# Designing a minibinder against HTATIP2

Target, human protein HTATIP2: AETEALSKLREDFRMQNKSVFILGASGETGRVLLKEILEQGLFSKVTLIGRRKLTFDEEAYKNVNQEVVDFEKLDDYASAFQGHDVGFCCLGTTRGKAGAEGFVRVDRDYVLKSAELAKAGGCKHFNLLSSKGADKSSNFLYLQVKGEVEAKVEELKFDRYSVFRPGVLLCDRQESRPGEWLVRKFFGSLPDSWASGHSVPVVTVVRAMLNNVVRPRDKQMELLENKAIHDLGKAHGSLKP

Starting binder: MSLEAYAESYRFLAQVALALVEIAGKSPDPEIRKRAKAFLDLFLEFHPEEDRRQLEELQRRAQ

The predicted pose of the binder on its target:
Amino acid sequence: AETEALSKLREDFRMQNKSVFILGASGETGRVLLKEILEQGLFSKVTLIGRRKLTFDEEAYKNVNQEVVDFEKLDDYASAFQGHDVGFCCLGTTRGKAGAEGFVRVDRDYVLKSAELAKAGGCKHFNLLSSKGADKSSNFLYLQVKGEVEAKVEELKFDRYSVFRPGVLLCDRQESRPGEWLVRKFFGSLPDSWASGHSVPVVTVVRAMLNNVVRPRDKQMELLENKAIHDLGKAHGSLKP
Amino acid sequence: MSLEAYAESYRFLAQVALALVEIAGKSPDPEIRKRAKAFLDLFLEFHPEEDRRQLEELQRRAQ
């Protein structure tokens, strides 16, 4: 249930008439983020930046703007990144025959170029979906790339930069990922602290992102590890940094 | 589960493997460590060979 403190933060934020862009809105996290942004009515203008136009049947989505870009030629699309106050980057390799090189192309190169254009376009608050264990010095490519991106986006010096490092993302659609049911069964066999220490529901991540965006900035760079994501995504009271 | 299905969800493959490595190395309950290792051994079969090597190195370091 929404508390008076959280309700006031959201209302104060709505009155600022901020605009937002979302990268990766077709992915599992991005889809939930878009839905929650529209349900909470937090932004006066919502723009999806992606490689193809998405189709929505629901009336709530009719005013969502979409910018179709070619990520291989992103300098030709700088206008798509103009005029947004807040950005959420949920890009990642989700479906396809990407391999290691494709992963690096999307999760590092496209993310970094998008962040650069967003900064040049006036974005003040950039939000990055990263990963638990991200480490630019890691021998594991996945963690190395996530850590490298975190560090290079930090160098861009956004007024506010928020990095979210969730563990295993759990979604409600068991049938959409064949192994997810088995993973949920295994985590269900653990003590609660170990299960929550290594995993988090997608909806909780999204709510942490949005509760963070409406609260006052604590630091220029805010790093939210998996536990902080759980705490903030379930918060019902004061959202002090 | 086919390798192609797991490759399409790289975040999922990576994060589950990483969680299993940590649980298998650090859980205070030996039965949980044993189950995590068994699941990890099965799950690694669905990773590309290079990722498997990297994850096995992380597992070795976690012991």
């Amino acid at each position: 249930a929404e508390t008076e403190a959280l309700s006031k933060l959201r209302e104060d934020f709505r009155m600022q008439n901020k605009s937002v862009f979302i990268l990766g809105a077709s992915g599992e996290t991005g889809r939930v983020l878009l839905k929650e942004i529209l349900e909470q009515g937090l932004f006066s203008k919502v723009t999806l930046i992606g490689r193809r136009k998405l189709t929505f049947d629901e009336e709530a989505y009719k005013n969502v703007n979409q910018e179709v870009v070619d990520f291989e030629k992103l300098d030709d699309y700088a206008s798509a990144f103009q005029g947004h106050d807040v950005g959420f980057c949920c890009l990642g390799t989700t479906r396809g025959k990407a391999g290691a090189e494709g992963f690096v192309r999307v999760d590092r190169d496209y993310v970094l170029k998008s962040a650069e254009l967003a900064k040049a376009g006036g974005c003040k608050h950039f939000n990055l979906l990263s990963s638990k264990g991200a480490d630019k010095s890691s021998n594991f490519l996945y963690l190395q790339v996530k850590g490298e991106v975190e560090a290079k986006v930090e160098e861009l010096k956004f007024d506010r930069y928020s990095v979210f490092r969730p563990g295993v993302l759990l979604c409600d659609r068991q049938e959409s990922r064949p192994g997810e049911w088995l993973v949920r069964k295994f985590f269900g066999s653990l003590p609660d602290s170990w299960a929550s220490g290594h995993s988090v529901p997608v909806v909780t991540v999204v709510r942490a992102m949005l509760n963070n965006v409406v609260r006052p900035r604590d630091k220029q760079m805010e790093l939210l590890e998996n536990k902080a994501i759980h705490d903030l995504g379930k918060a019902h009271g004061s959202l002090k940094p | 589960m086919s390798l192609e299905a797991y490759a399409e969800s790289y975040r999922f493959l990576a994060q589950v493997a990483l969680a299993l490595v940590e649980i298998a190395g650090k859980s205070p309950d030996p039965e949980i460590r044993k189950r995590a290792k068994a699941f990890l051994d099965l799950f690694l079969e669905f990773h590309p060979e290079e990722d498997r090597r990297q994850l096995e190195e992380l597992q070795r370091r976690a012991q």

All structures and binding effects here are computed predictions, so experiments might show something different.

## Step 1: A14S

Q: Does A14S leave binding unchanged?

A: No, predicted binding goes up slightly. Binder position 14, in helix 2, rests against target F140 and Y142 as either alanine or serine. The edit adds a hydroxyl with little bulk, but the unchanged contacts do not explain the gain. This variant becomes the parent, the best design so far, on which further edits are made and judged.

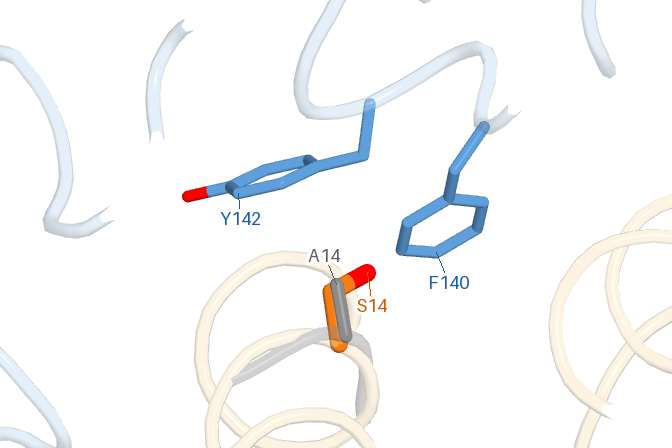
A14S beside target F140 and Y142, with the old side chain in gray, the new one in orange and target residues in blue. In every panel, a dashed line is a polar contact in that particular model; only those that persist from model to model count as bonds in the text.

## Step 2: Y6F+A7F+R11D

Q: Is the Y6F+A7F+R11D variant stronger, weaker or unchanged?

A: Essentially unchanged in the prediction, so the parent stays. In binder helix 2, R11 sits near the similarly charged target K146. Aspartate forms a salt bridge with that lysine and a hydrogen bond to target Y142, though it lies near the target's acidic D107. In helix 1, both new phenylalanines touch target G179. The edits may offset one another or each matter little.

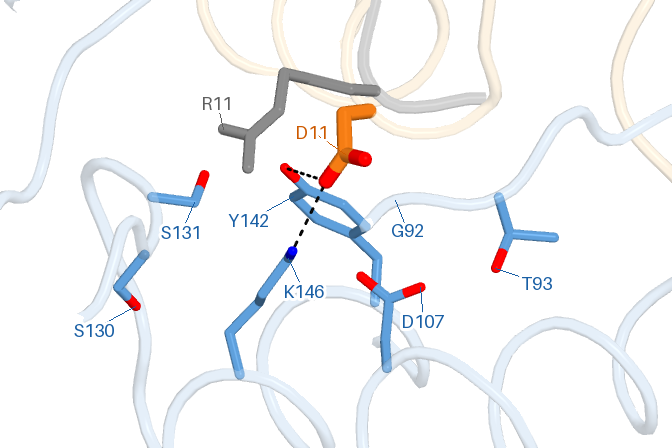
R11D among target residues including D107, Y142 and K146.

## Step 3: E8N+F12R+Q15N

Q: Is the binder worse than the parent after E8N+F12R+Q15N?

A: Yes, it is predicted to bind worse, and the edits are dropped. In binder helix 2, R12 trades phenylalanine's packing against target V168 and V183 for a salt bridge with target E180. The shorter binder N15 loses hydrogen bonds to target S131 and the K132 backbone, while N8 in helix 1 only grazes the target. The binder also shifts, making the cause hard to assign.

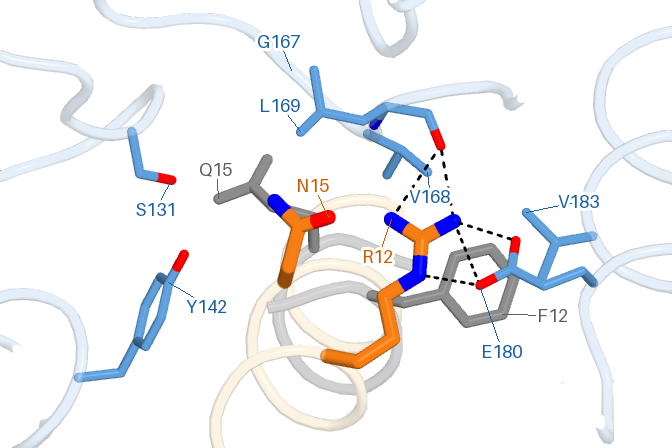
Q15N and F12R near target S131, V168, L169, E180 and V183.

## Step 4: R11D+F12A+R61E

Q: Does R11D+F12A+R61E leave binding unchanged?

A: No, modelled binding rises slightly, and all three edits enter the parent. Binder D11 again pairs with target K146 and hydrogen-bonds to target Y142. Binder A12 gives up phenylalanine's packing, while binder Y6 settles against its former partners, target E180 and V183. E61, in binder helix 4, makes no lasting contact. Relieving charge repulsion plausibly helps, but R11D brings no net gain in step 2, so it cannot take sole credit.

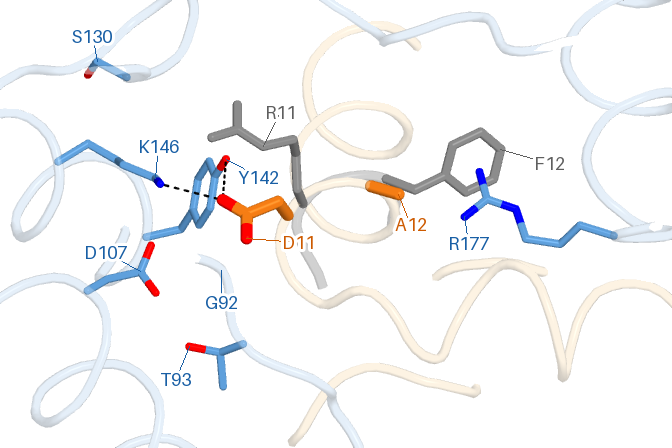
R11D and F12A near target D107, Y142, K146 and R177.

## Step 5: S27F

Q: Where does S27F belong: stronger binder, weaker binder or no change?

A: No real change is predicted, and the parent stays. Serine in this binder loop only brushes target W194, whereas phenylalanine lies against both W194 and P191. Meanwhile binder I32 and R35 lose contact with target L190 and S189, which may cancel any benefit.

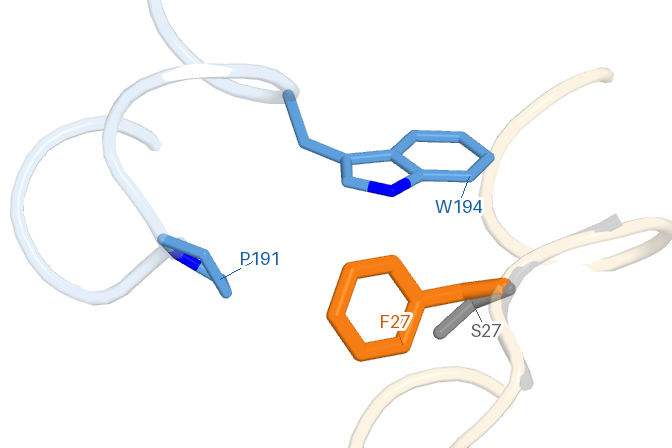
S27F beside target P191 and W194.

## Step 6: Y10S+S14V+E22L

Q: Does Y10S+S14V+E22L make a worse binder than the parent?

A: Yes, predicted binding is far worse, so the edits are dropped. In the parent's helix 2, Y10 packs against target T93, F103 and Y142, S14 against target F140 and Y142, and E22 hydrogen-bonds to target H198. The variant cannot be placed reliably, so its contacts are unknown. Losing a ring, crowding a small site or removing a hydrogen bond could each contribute.

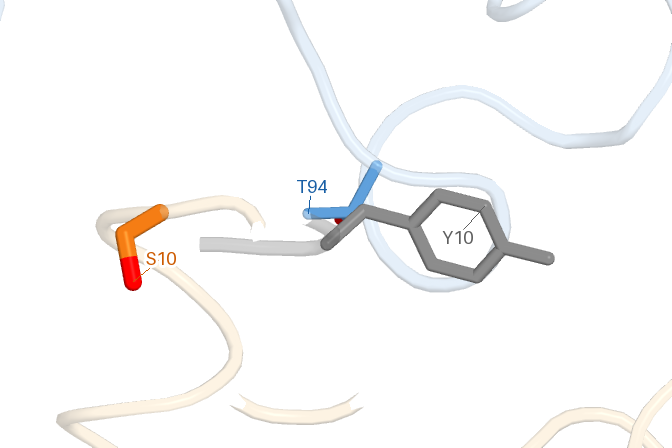
Y10S near target T94, with the old binder overlaid on the new pose.

## Step 7: E8G+F46Y+Q54E

Q: Is binding the same after E8G+F46Y+Q54E?

A: No, computed binding falls sharply, and the parent stays. E54, in binder helix 4, keeps glutamine's contacts and adds a salt bridge to target R95. However, that arginine loses its backbone hydrogen bond with binder position 8 and its packing with position 46 in helix 3, and the binder shifts. A new salt bridge does not guarantee a better interface.

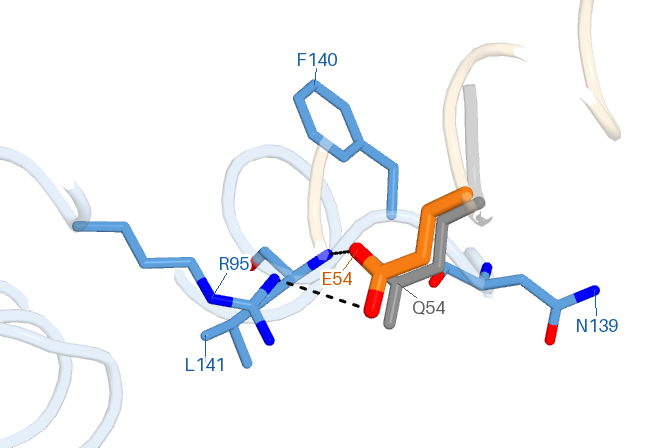
Q54E with target R95, N139, F140 and L141.

## Step 8: A5F+Y6W+Q15E

Q: Does A5F+Y6W+Q15E give a stronger binder, a weaker one or no change?

A: A much weaker one is predicted, and it is set aside. In binder helix 1, F5 finds no stable partner, and W6 exchanges target E180 and V183 for L182. Binder E15 still hydrogen-bonds to target S131 but brings a charge beside the target's nonpolar V168. The pose changes, and backbone hydrogen bonds with target T93 and R95 disappear. Added bulk or charge could be responsible.

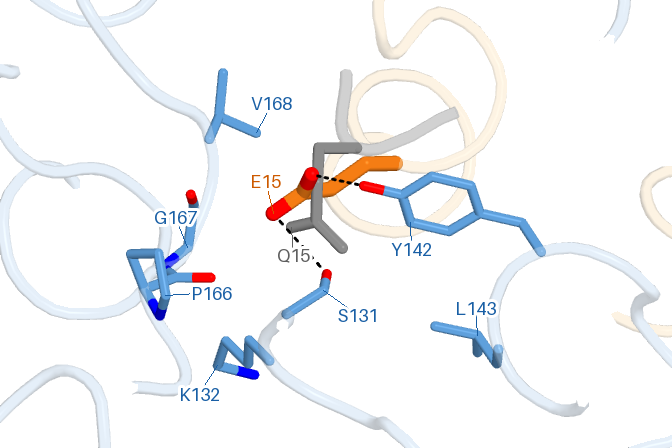
Q15E near target S131, K132, Y142 and V168.

## Step 9: L58M

Q: Is the binder worse than the parent after L58M?

A: No, it is predicted to bind better, and L58M joins the parent. Both side chains, in binder helix 4, rest on target F140. Flexible, unbranched methionine may fit the ring more comfortably. The contacts alone do not explain the gain, especially as binder Q54 loses its hold on target F140 and L141.

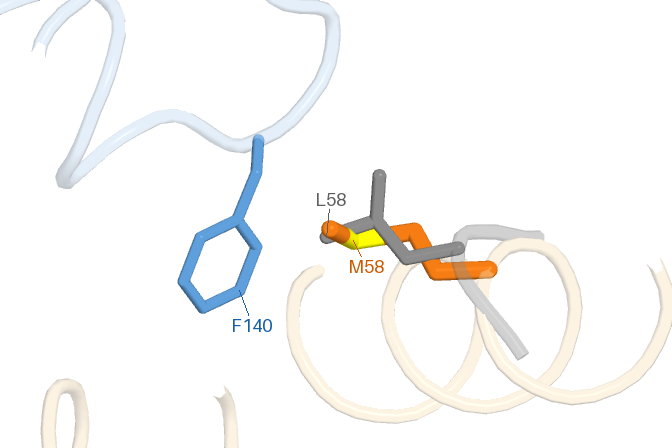
L58M beside target F140.

## Step 10: K26V

Q: Does K26V leave binding unchanged?

A: Yes, modelled binding is about the same, so the parent keeps lysine. At the end of binder helix 2, valine packs against target W194, which lysine only skims. Elsewhere, binder E22 gains a salt bridge with target K132 while binder E8 loses one with target R95. As in step 5, extra packing here brings no net benefit.

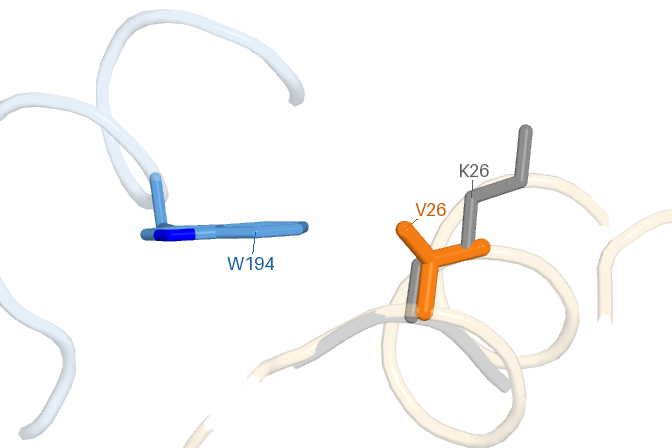
K26V beside target W194.

## Step 11: S2Q+Q15S+E22Y

Q: Which bin fits S2Q+Q15S+E22Y: stronger, weaker or no change?

A: Far weaker in the prediction, so the parent stays. Binder S15 loses glutamine's hydrogen bonds to target S131 and K132, probably for lack of reach, as with asparagine in step 3. Binder Y22 touches target W194 and H198 but lacks glutamate's hydrogen bond. In helix 1, Q2 loosens contact with target P178 and G179. These losses cannot be weighed separately.

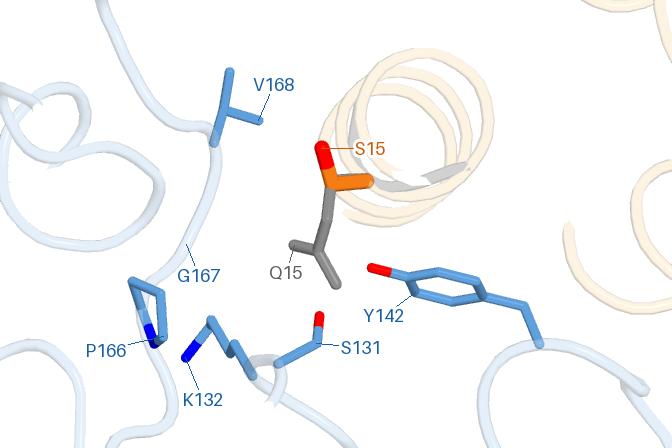
Q15S near target S131, K132, Y142 and V168.

## Step 12: A5E+E8Y+F46M

Q: Does the binder fall behind the parent after A5E+E8Y+F46M?

A: Yes, it is expected to bind worse and is not kept. Binder E8 holds target R95 through a salt bridge and a backbone hydrogen bond, whereas tyrosine turns to target K97. Binder M46 also leaves target R95, and binder E5 loses a backbone hydrogen bond to target R177. Releasing R95 is a plausible cause, as in step 7.

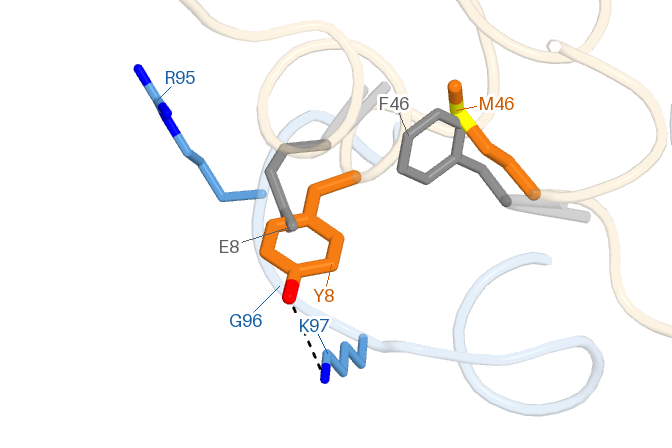
E8Y and F46M with target R95, G96 and K97.

## Step 13: I32Y

Q: Is binding unchanged by I32Y?

A: Yes, predicted binding is about level, and the parent stays. In binder helix 3, tyrosine covers target L190 and P191 just as isoleucine does, while binder R35 loses its hydrogen bond to target S189. This patch seems to accept a larger side chain without rewarding it.

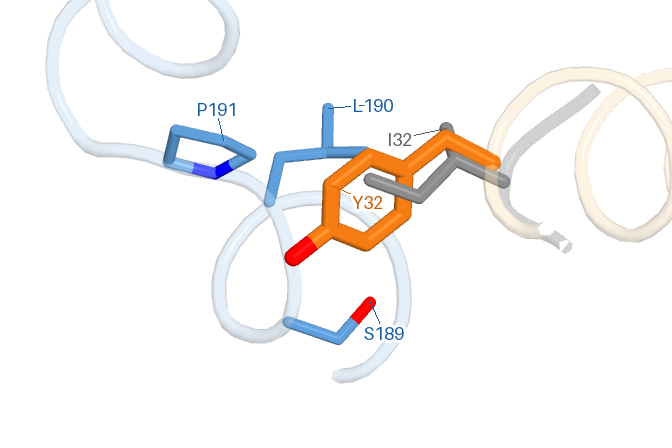
I32Y beside target S189, L190 and P191.

## Step 14: E8G+S27F+E61R

Q: Is the E8G+S27F+E61R variant stronger, weaker or unchanged?

A: Weaker, as computed, so it is dropped. Binder G8 keeps a backbone hydrogen bond with target R95 but cannot form the salt bridge. Binder F27 again meets target P191 and W194, and position 61 still has no stable partner. Since S27F alone is neutral in step 5, suspicion falls on E8G, though this step does not isolate it.

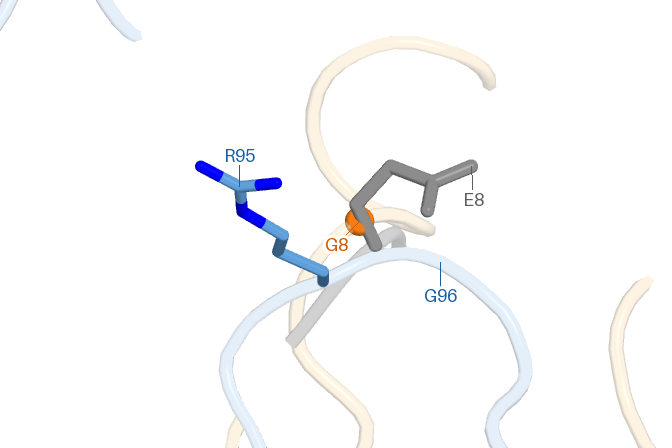
E8G beside target R95 and G96.

## Step 15: D11I+V16Y+F43Y

Q: Is the binder worse than the parent after D11I+V16Y+F43Y?

A: Yes, it is predicted to bind far worse, and the parent stays. No reliable bound arrangement emerges, so only the old contacts offer clues. Isoleucine cannot reproduce binder D11's polar bonds to target T93, Y142 and K146. Tyrosine may be too large where binder V16 meets target V168 and V183. Binder F43, in helix 3, hardly reaches the target to begin with.

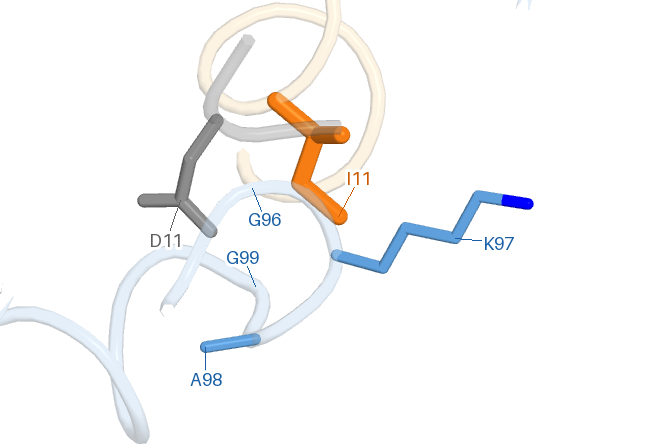
D11I near target G96, K97, A98 and G99, with the old binder overlaid on the new pose.

## Step 16: E8G

Q: Does E8G alone leave binding unchanged?

A: No, predicted binding goes down, so glutamate stays. Glycine loses both the salt bridge and the backbone hydrogen bond to target R95. Neighbouring binder A7 and Y10 also lose backbone bonds to target R95 and T93. Glutamate may anchor this stretch to the target loop, and glycine may additionally loosen helix 1.

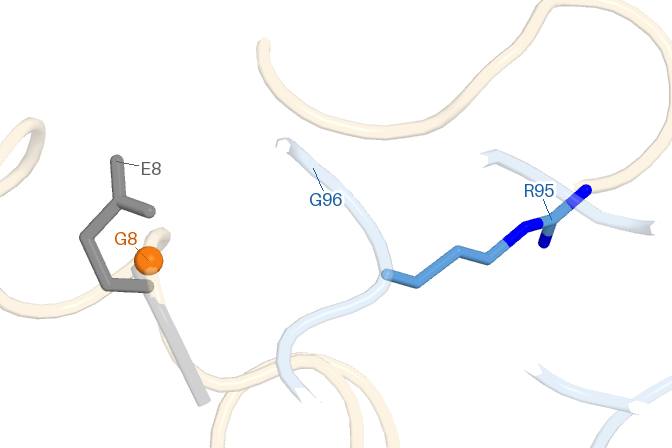
E8G with target R95 and G96.

## Step 17: D51W

Q: Where does D51W belong: stronger binder, weaker binder or no change?

A: It is modelled as a much weaker binder and is dropped. D51, in binder helix 4, lies against target F140, whereas tryptophan makes no lasting contact. Farther away, binder E8 loses its salt bridge to target R95. The bulky ring may disturb how the helices sit, though the local contact hardly explains so large a fall.

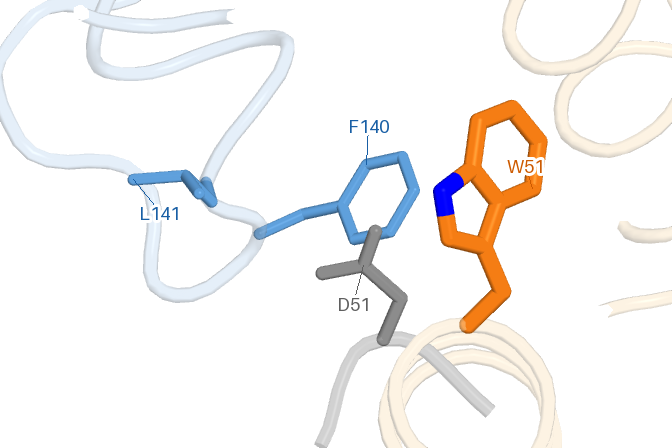
D51W near target F140 and L141.

## Step 18: E22Q

Q: Does E22Q make a worse binder than the parent?

A: Yes, slightly worse in the prediction, so the parent stays. Binder Q22 still packs against target H198 but no longer hydrogen-bonds to it. With size nearly constant, this suggests that a carboxylate is the better partner for the histidine.

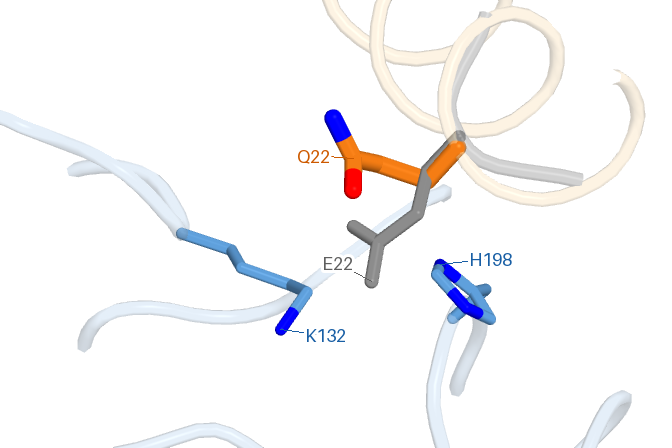
E22Q with target K132 and H198.

## Step 19: Y10L+L18A+S27F

Q: Is binding the same after Y10L+L18A+S27F?

A: No, computed binding goes down, and the edits are dropped. Binder L10 retains target T93 and F103 and adds R95, but loses Y142. Binder A18 leaves target F140 and scarcely reaches L143. Binder F27 repeats its contacts with target P191 and W194, neutral in step 5, so thinner packing along helix 2 is the likelier cause.

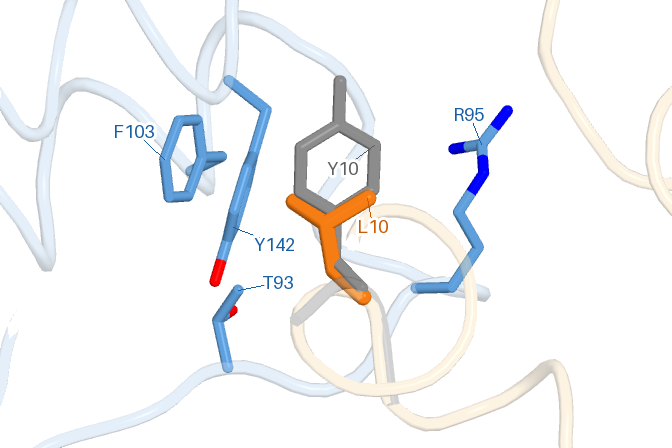
Y10L with target T93, R95, F103 and Y142.

## The best design

The parent from step 9 ranks highest. It carries R11D+F12A+A14S+L58M+R61E and is predicted to bind far better than the start, with a confidently modelled interface.

Its sequence: MSLEAYAESYDALSQVALALVEIAGKSPDPEIRKRAKAFLDLFLEFHPEEDRRQLEEMQREAQ

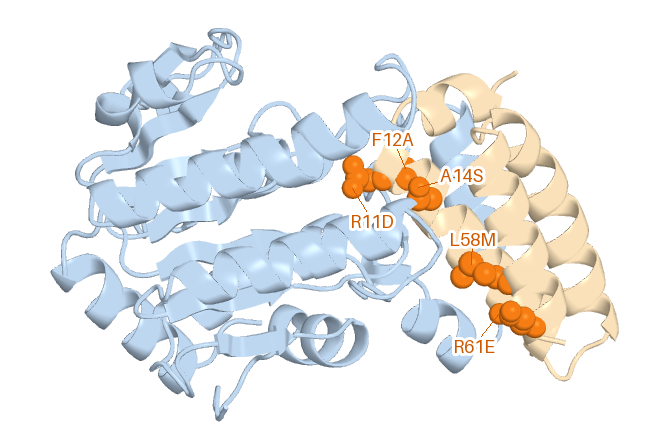
The whole final complex, with the target in pale blue, the binder in pale orange and side chains that differ from the start as orange spheres.

## What this target wants from a binder

The predictions favor a binder helix 2 that combines packing with well-placed polar groups. Aromatic Y10, small S14 and aliphatic L18 cover the target's F103, F140, Y142 and L143, while compact V16 meets target V168 and V183. Acidic D11 pairs with target K146, and the long, neutral Q15 reaches target S131 and K132. Except for position 14, these preferences rest on combined edits.

Single edits give firmer support to glutamate at binder position 8, facing target R95, and to methionine at 58, against target F140. They also slightly favor glutamate over glutamine at 22, beside target H198.

The predictions argue against glycine at binder position 8 and tryptophan at 51 and, less certainly, against shortening or charging Q15, trimming Y10 and L18, or replacing F46. Extra nonpolar contact or bulk at binder positions 26, 27 and 32, around target L190, P191 and W194, is tolerated but brings no predicted gain.